# What Does a Binder Need Against a DUF806 Family Protein?

The target is a DUF806 family protein from Lactobacillus.

Target sequence: MISPPITEVYKLIAKQDYDWLDLLASGNKAPDATGKYTSILIQNADETPDGIRNNRSTLIRFRIEIQIFFKKGFSQNIYEKRQVIEDLLQDDGWILSDERPPVPDPKTQQTFMTIYFIKNYRRK

Starting minibinder sequence: QFFYVNLALKQSPAEKREFIEFLAEEIRENGDDEDIDVDAILGLDSDAYNDKVSELAQKHPEALEAYLRRN

The predicted pose of the binder on its target:
């Protein structure tokens, strides 16, 4: 059985120890309702069978969603931070599949960015 | 409702103690009889510490929220 590699991605980001990142979480929504913290939320977005050979799937494609919530008054370039995360995951073999423009969170008014990655894993 | 698989805050050792002590007090004040051993938690290695913090945040999301709002 194979499961989404959410813990793998969590550990990859956590070990960078970015000075601009206050909170890192995986789960079903952002942990910070206050807007005081710069946070990353990692979620599983999709799972697709792939690599069909002799009518059997040999691969599973995971699609993950990464949301970056910037604290109110964040003073650094948010597109730079998005690029940092994109480069990190691409160096680990993830393929950038979608990126969305920054939007305000209606609850906190934080600016957040959403990016999507895909990666194939072999079934074992 | 908040469901955390993993959770980490960027914290110095003093901030980790403050955080765990805060959670333990909030959990007690909310009427839970769960005994939180602060020193045992602070003695965990990084992976086990993060796992324990994630467990506490999942069981007591109001305590985590109170901590984040504390200022």
């Amino acid at each position: 059985m194979i499961s989404p590699p959410i813990t793998e991605v969590y550990k990859l980001i956590a070990k960078q120890d970015y000075d601009w990142l206050d909170l890192l979480a995986s789960g079903n929504k952002a942990p910070d309702a206050t807007g005081k913290y710069t946070s990353i939320l990692i979620q599983n977005a999709d799972e697709t069978p792939d690599g069909i050979r002799n009518n059997r799937s040999t691969l599973i494609r995971f699609r993950i969603e990464i949301q970056i919530f910037f604290k109110k008054g964040f003073s650094q370039n948010i597109y730079e931070k998005r690029q940092v995360i994109e480069d990190l995951l691409q160096d680990d073999g993830w393929i950038l599949s979608d990126e969305r423009p920054p939007v305000p969170d209606p609850k906190t008014q934080q600016t957040f960015m959403t990016i999507y990655f895909i990666k194939n894993y072999r079934r074992k | 409702q908040f469901f955390y698989v993993n959770l980490a805050l960027k914290q110095s050792p003093a901030e980790k103690r403050e955080f765990i002590e805060f959670l333990a007090e909030e959990i007690r004040e909310n009427g839970d009889d769960e005994d939180i051993d602060v020193d045992a938690i602070l003695g965990l290695d990084s992976d086990a510490y993060n796992d324990k913090v994630s467990e506490l945040a999942q069981k007591h999301p109001e305590a985590l929220e109170a901590y984040l709002r504390r200022n």

The complexes here are modeled rather than solved, and every binding outcome is a prediction computed from those models, not a measurement.

## The First Strand and the Last Helix

Is the Y4→I, N6→I variant predicted to strengthen or weaken binding to the target?

Predicted to weaken it, by a wide margin, so the starting design remains the incumbent. There, Y4 packs against the target's P31, while N6, on the binder's first strand, packs on Y10 and hydrogen-bonds to S26. The variant's modeled placement is too uncertain to read new contacts. One likely factor is that isoleucine's side chain cannot hydrogen-bond as asparagine's does, but the two mutations are not separated.

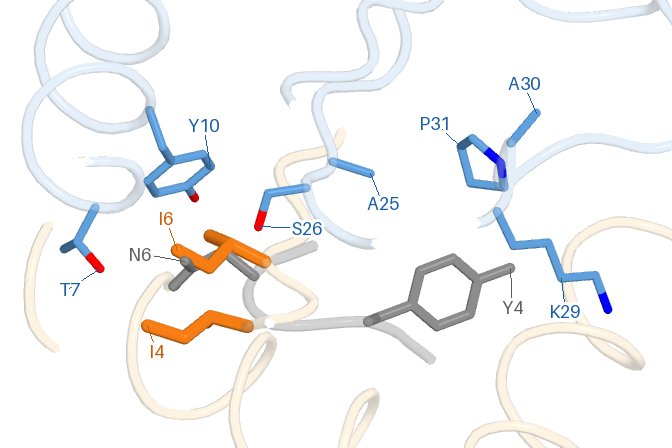
Close-up of Y4→I and N6→I near the target's Y10, S26 and P31, with old side chains gray, new ones orange and target residues blue. Dashes in these pictures mark polar contacts in a single prediction; the text follows the consensus of the predictions, so the two can differ.

What's the effect of L68→R on binding to the target?

Negative, and strongly so by prediction; the incumbent stays. L68 sits on the binder's last helix, where it packs against the target's D32 and Y37. The model gives no dependable position for R68. A plausible reason is that a long, charged side chain is a poor replacement for a greasy one in this packed spot.

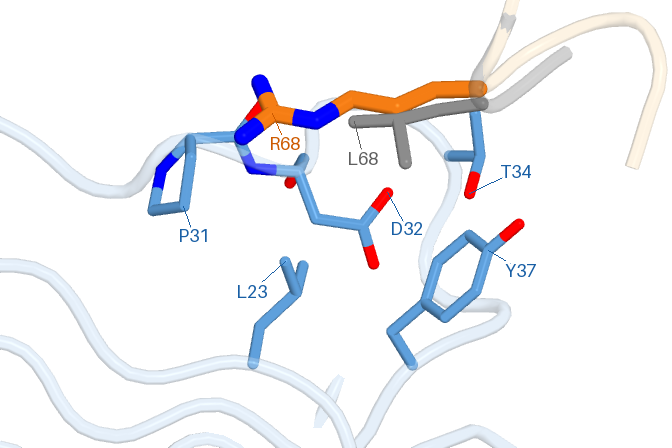
Close-up of L68→R, with the variant laid onto the earlier design's pose, near the target's L23, P31, D32, T34 and Y37.

What does L68→R do to binding when R69→V joins it?

It weakens predicted binding greatly, and the incumbent is kept. This time the contacts can be read: R68 hydrogen-bonds to the backbone of the target's A30 and packs on K29, P31, D32 and A33. V69 only grazes A33 and T34, where R69 packed on T34. The new contacts do not compensate, perhaps because R68 lies close to K29, and like charges repel.

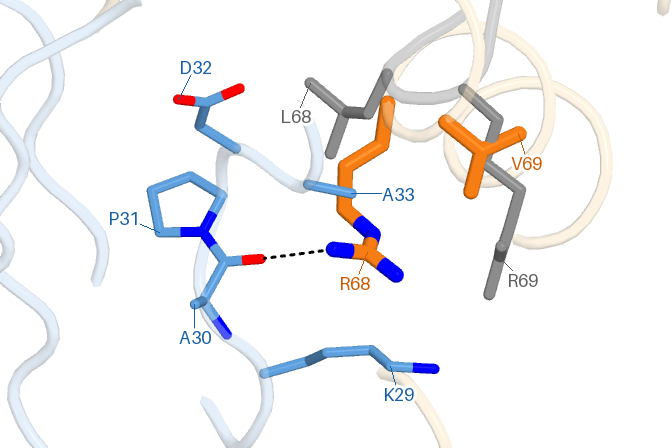
Close-up of L68→R and R69→V, with the old binder laid onto the new pose, near the target's K29, A30, P31, D32 and A33.

Is the N6→H variant predicted to strengthen or weaken binding to the target?

Predicted to strengthen it, so this variant becomes the incumbent. N6 packed on the target's Y10 and hydrogen-bonded to S26 through both side chain and backbone. H6 keeps the backbone bonds and the Y10 packing, gives up the side-chain bond to S26, and adds a hydrogen bond to T7 plus packing on T7 and S26. Histidine probably suits this site because it is both aromatic and polar.

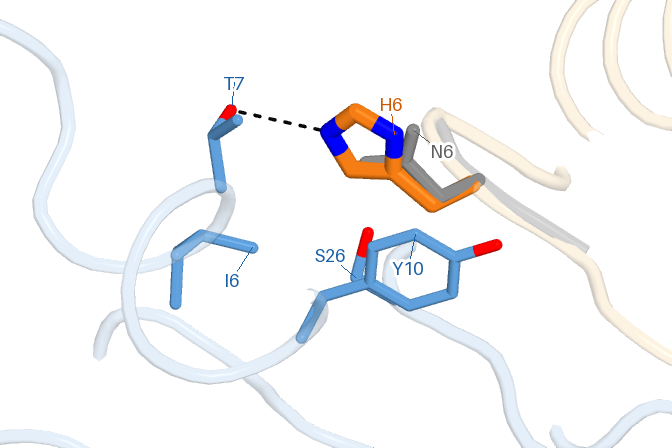
Close-up of N6→H near the target's I6, T7, Y10 and S26.

What's the effect of N71→F on binding to the target?

Neutral: predicted binding is about the same, and the incumbent stays. Residue 71 is the binder's last, in a loop beyond the helix. Asparagine there has only a glancing contact with the target's K36, and so does phenylalanine. The larger aromatic ring finds no new partner, which probably explains why so little changes.

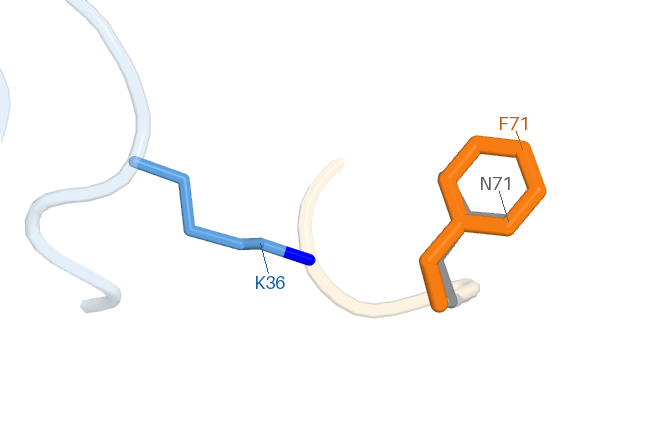
Close-up of N71→F near the target's K36.

What do K10→N and L68→I do to binding together?

They weaken it severely in the prediction, leaving the incumbent in place. K10, just after the first strand, forms salt bridges with the target's D17 and D19; L68 packs on Y37. The variant has no reliable modeled pose, so its contacts cannot be compared. Neutral asparagine cannot form those salt bridges, a likely part of the loss, though the share owed to L68→I is unknown.

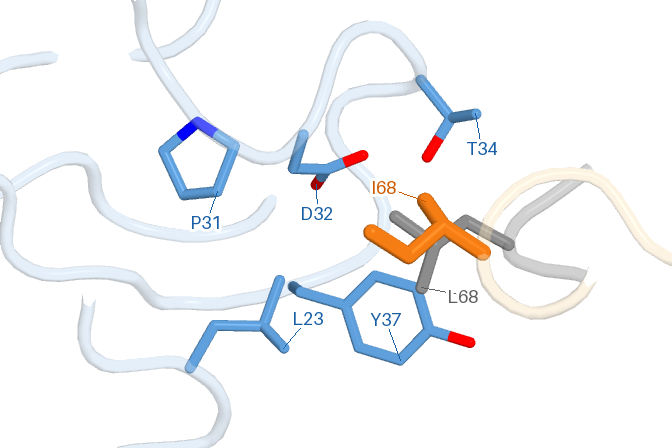
Close-up of L68→I near the target's L23, P31, D32, T34 and Y37.

## The First Strand and Its Flanks

Is the Y4→E variant predicted to strengthen or weaken binding to the target?

Predicted to weaken it, so the incumbent holds. Y4, in the loop leading into the first strand, packs on the target's A25 and P31. E4 loses both and only brushes T7, S26 and G27. Nearby, the backbone pairings of F3 with N28 and V5 with S26 also disappear. Glutamate is charged and lacks an aromatic ring, so it probably makes a poor partner for nonpolar A25 and P31.

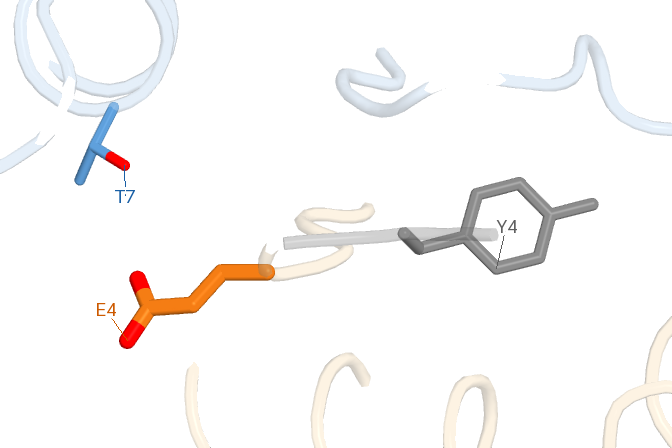
Close-up of Y4→E, with the old binder laid onto the new pose, near the target's T7.

What's the effect of F3→L, Y4→W and L7→G on binding to the target?

Negative, with a large predicted drop; the incumbent is unchanged. In it, F3 pairs backbone to backbone with the target's N28, while Y4 and L7 both pack on A25 and P31. The variant's pose is not trustworthy enough to show what replaces these. Glycine has no side chain to pack with, which may contribute, but the trio cannot be untangled, and tryptophan at position 4 is not judged on its own.

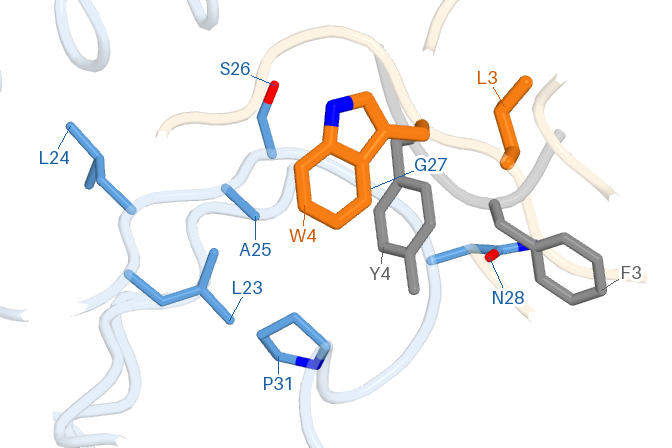
Close-up of F3→L and Y4→W near the target's L23, L24, A25, S26, G27, N28 and P31.

What do L7→V, K10→R and K16→R do to binding?

Together they strengthen predicted binding, and this variant becomes the incumbent. V7 makes only light contact where L7 packed on the target's A25 and P31. R10 keeps the salt bridge with D17 but not the one with D19. Residue 16, on the first helix, has no steady target contact before or after. Elsewhere, the binder's E65 gains a salt bridge with K29, a pairing of opposite charges that may help. No single mutation can claim the gain.

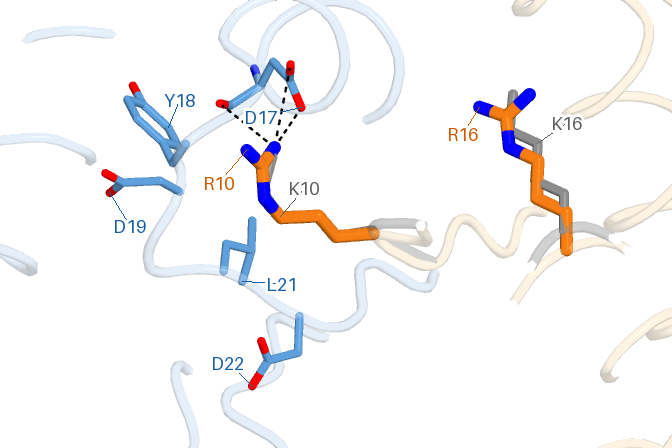
Close-up of K10→R and K16→R near the target's D17, Y18, D19, L21 and D22.

Is the R10→E variant predicted to strengthen or weaken binding to the target?

Predicted to weaken it, and by a lot, so the incumbent stays. R10 forms a salt bridge with the target's D17, packs on D19 and D22, and pairs with D22 through its backbone. E10 has no steady contact at all, and the whole pose shifts. The likely reason is charge: glutamate is negative, like the three aspartates it would face.

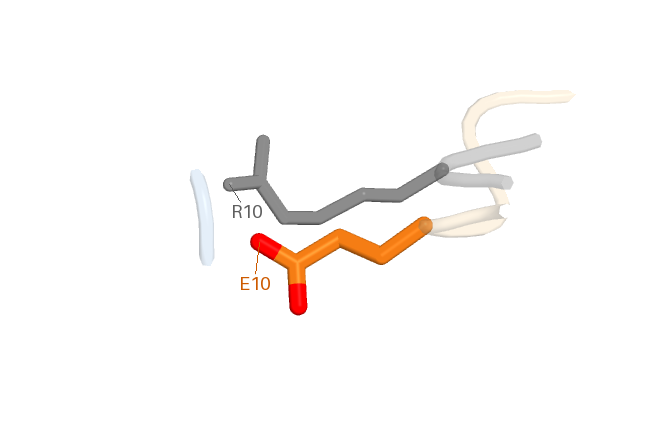
Close-up of R10→E, with the old binder laid onto the new pose and no target residue close enough to be drawn.

What's the effect of Y4→M, V5→L and S54→D on binding to the target?

Negative, by prediction, and the incumbent remains. M4 still packs on the target's P31 as Y4 did, and L5 keeps its backbone pairing with S26 while adding contact with I6. S54, on the third helix, merely touched Y10; D54 has no steady contact. The salt bridge between the binder's E65 and K29 is lost, which may matter, but the contacts do not show which mutation is responsible.

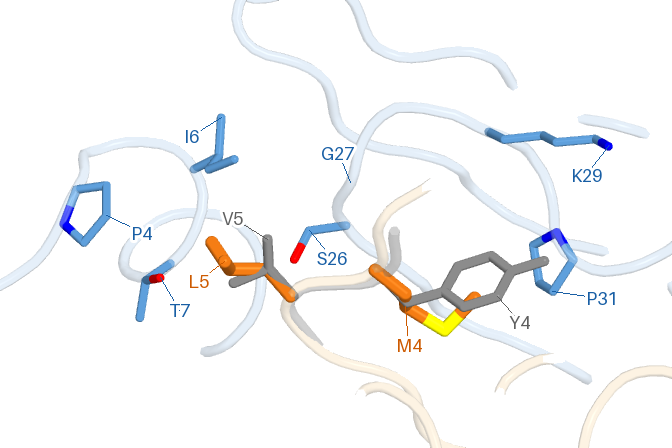
Close-up of Y4→M and V5→L near the target's P4, I6, T7, S26, G27, K29 and P31.

## The Last Helix and the Target's K29

What does E65→Q do to binding?

It weakens predicted binding, so the incumbent is retained. E65, on the last helix, holds a salt bridge with the target's K29. Q65 instead hydrogen-bonds to the backbone of P31, and nearby L68 no longer packs on D32. Glutamine is similar in size to glutamate but uncharged, so losing the charge pairing is the probable cause.

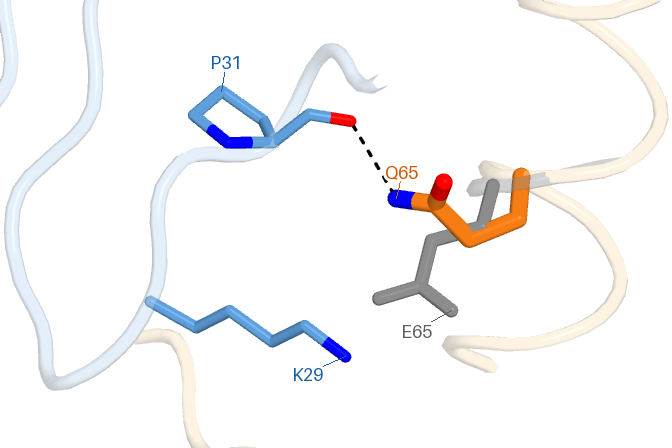
Close-up of E65→Q near the target's K29 and P31.

Is the A8→D, R10→Q, L68→F variant predicted to strengthen or weaken binding to the target?

Predicted to weaken it, with a large drop; the incumbent stands. D8 keeps A8's packing on the target's Y10 and backbone pairing with L24. F68 keeps L68's contacts with P31, D32 and Y37 and adds L23. Q10 retains its backbone pairing with D22 but loses the salt bridge with D17, as an uncharged side chain must. That is the clearest loss among the mutated positions, though not proof that R10→Q alone is to blame.

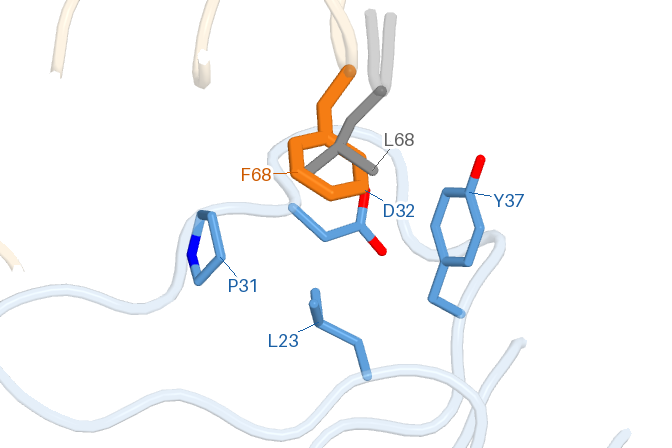
Close-up of L68→F near the target's L23, P31, D32 and Y37.

What's the effect of F2→Q and E65→F on binding to the target?

Negative: predicted binding is weaker, and the incumbent carries on. Q2, near the binder's start, still packs on the target's K29, as F2 did. F65 packs on K29 and A33 but cannot make E65's salt bridge. Contact with the lysine evidently persists without its charge being matched, a reasonable explanation for the loss, although the two mutations are not tested apart.

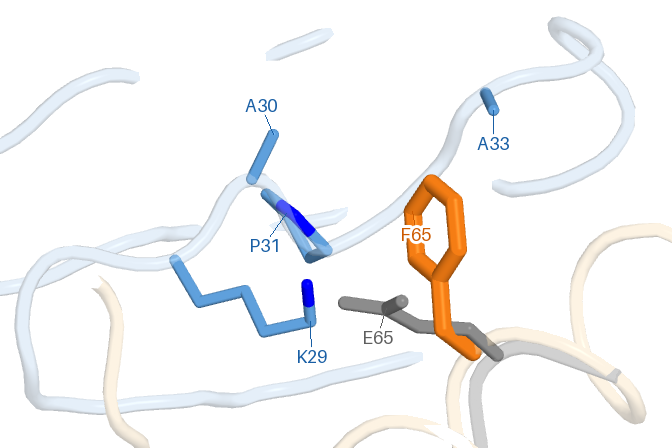
Close-up of E65→F near the target's K29, A30, P31 and A33.

What do E65→Q and R69→A do to binding?

Nothing notable; predicted binding holds steady, and the incumbent stays. Q65 again trades the salt bridge with the target's K29 for a hydrogen bond to P31's backbone, here with packing on P31 too. A69 only skims T34 and K36, where R69 packed on T34. Since E65→Q alone is predicted to weaken binding, R69→A may offset that cost; the contacts do not show how.

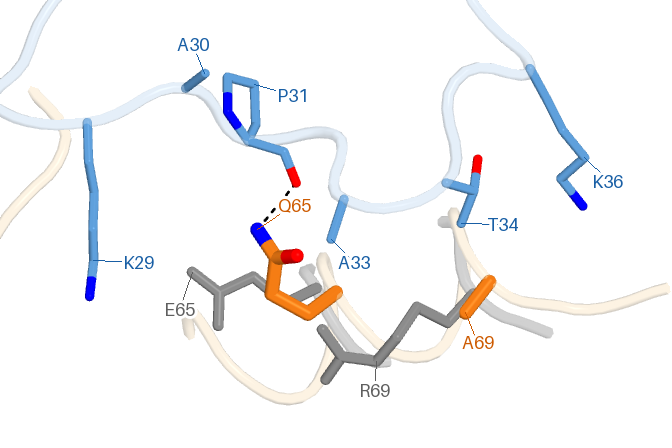
Close-up of E65→Q and R69→A near the target's K29, A30, P31, A33, T34 and K36.

Is the E65→R, L68→F variant predicted to strengthen or weaken binding to the target?

Predicted to weaken it, and the incumbent is kept. R65 has no steady contact, whereas E65 had its salt bridge with the target's K29. F68 keeps the contacts of L68 and gains L23, yet the variant still falls behind. Arginine and lysine are both positive, so repulsion at position 65 is a likely contributor.

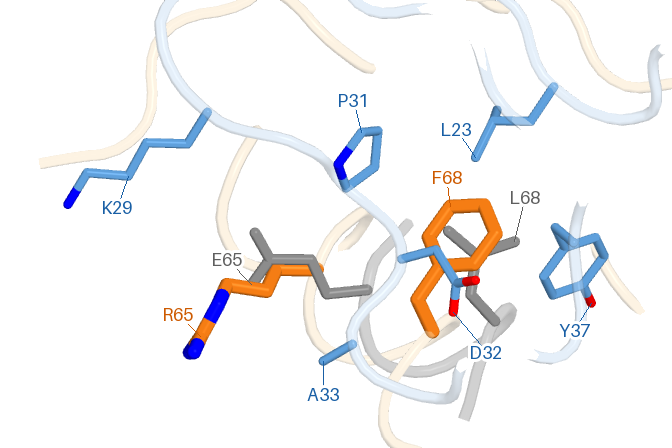
Close-up of E65→R and L68→F near the target's L23, K29, P31, D32, A33 and Y37.

## The First Strand Revisited

What's the effect of V7→W and R10→I on binding to the target?

Negative, with a steep predicted loss, so the incumbent is unchanged. V7 lightly touches the target's Y10, L23, L24 and A25, while R10 has its salt bridge with D17. The variant settles into no dependable pose. Isoleucine carries no charge to pair with D17, which probably hurts; whether bulky W7 also does harm cannot be separated.

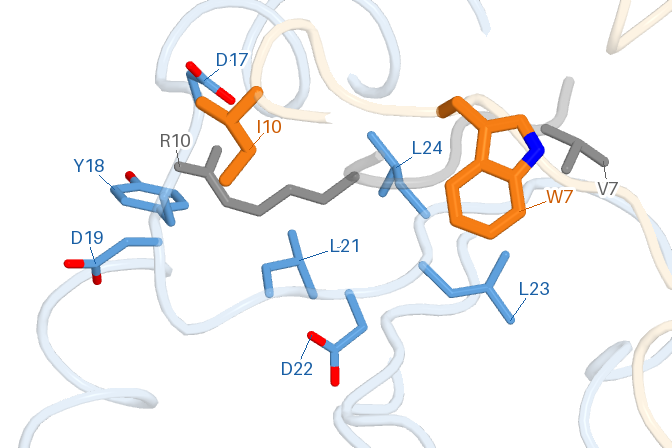
Close-up of V7→W and R10→I, with the variant laid onto the earlier design's pose, near the target's D17, Y18, D19, L21, D22, L23 and L24.

What do F2→R and L9→E do to binding?

They weaken it greatly in the prediction, and the incumbent stays. F2 packs on the target's K29, and L9, on the first strand, packs on L23. The variant's placement is too uncertain for its contacts to be compared. Both changes put charge where a nonpolar side chain was; glutamate opposite greasy L23 looks especially unsuitable, though neither mutation is isolated.

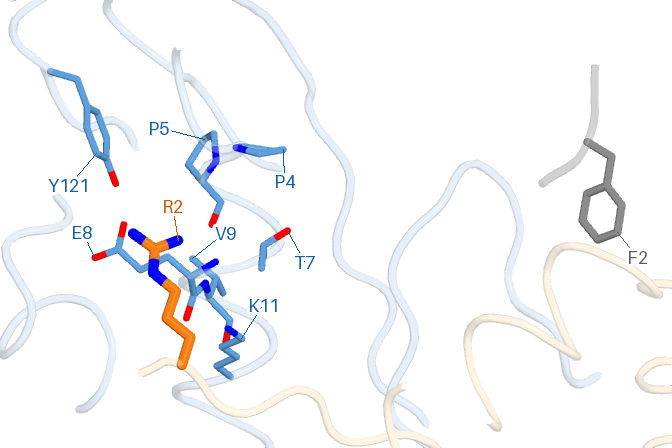
Close-up of F2→R, with the variant laid onto the earlier design's pose, near the target's P4, P5, T7, E8, V9, K11 and Y121.

Is the F3→N, R69→A variant predicted to strengthen or weaken binding to the target?

Predicted to strengthen it, so this variant takes over as the incumbent. N3 keeps the backbone pairing with the target's N28 but drops F3's packing on G27 and N28. A69 again only skims T34 and K36. Elsewhere, H6 gains a side-chain hydrogen bond to S26, and V7 a backbone one to Y10. These gains may help, but the contacts do not divide the credit between the mutations.

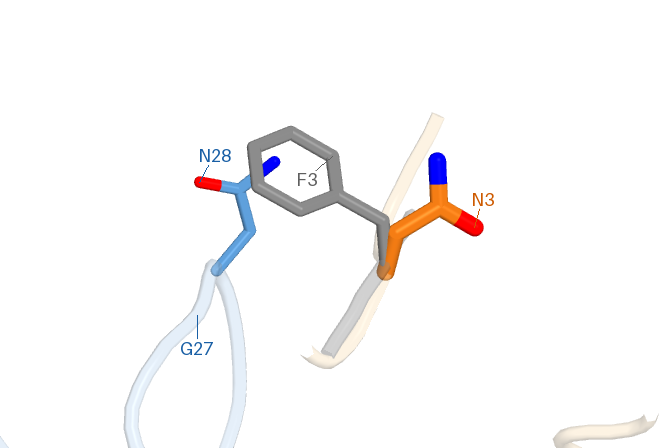
Close-up of F3→N near the target's G27 and N28.

## The Whole Interface

That incumbent is the overall best, predicted to bind far better than the starting design.

Best design sequence: QFNYVHVALRQSPAERREFIEFLAEEIRENGDDEDIDVDAILGLDSDAYNDKVSELAQKHPEALEAYLARN

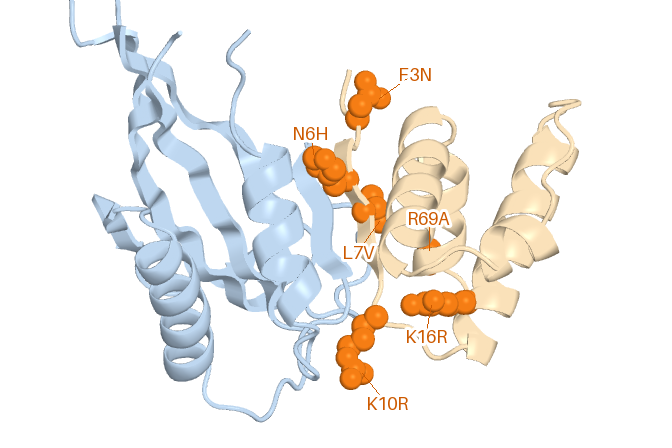
The whole complex, with the target pale blue, the binder pale orange, and side chains that differ from the start shown as orange spheres.

What does this target want from a binder? The predictions favor a first strand whose backbone pairs with the target's L24, S26 and N28, continuing to D22. On that strand, histidine at position 6 is the best-supported choice, reaching T7, Y10 and S26.

Position 10 wants a positive side chain facing D17, D19 and D22. Glutamate fails there on its own, and every variant with a neutral residue there also falls far behind, albeit alongside other mutations.

Position 65 favors a negative side chain to pair with K29. Glutamine alone costs binding, yet beside R69→A it comes out even, so this preference is real in the predictions but not absolute.

Position 68 favors leucine, packed near L23, P31 and Y37. Arginine is a poor choice there; isoleucine and phenylalanine appear only in weaker combinations. Tyrosine at position 4 is preferred to glutamate, while its other replacements remain unisolated. Leucine at position 9 looks worth keeping against L23, on less certain evidence.

Some positions seem more forgiving: alanine is accepted at 69, asparagine at 3, and phenylalanine at 71. Above all, avoid negative charge opposite the aspartates, positive charge beside K29, and swapping a packed nonpolar side chain for a charged one.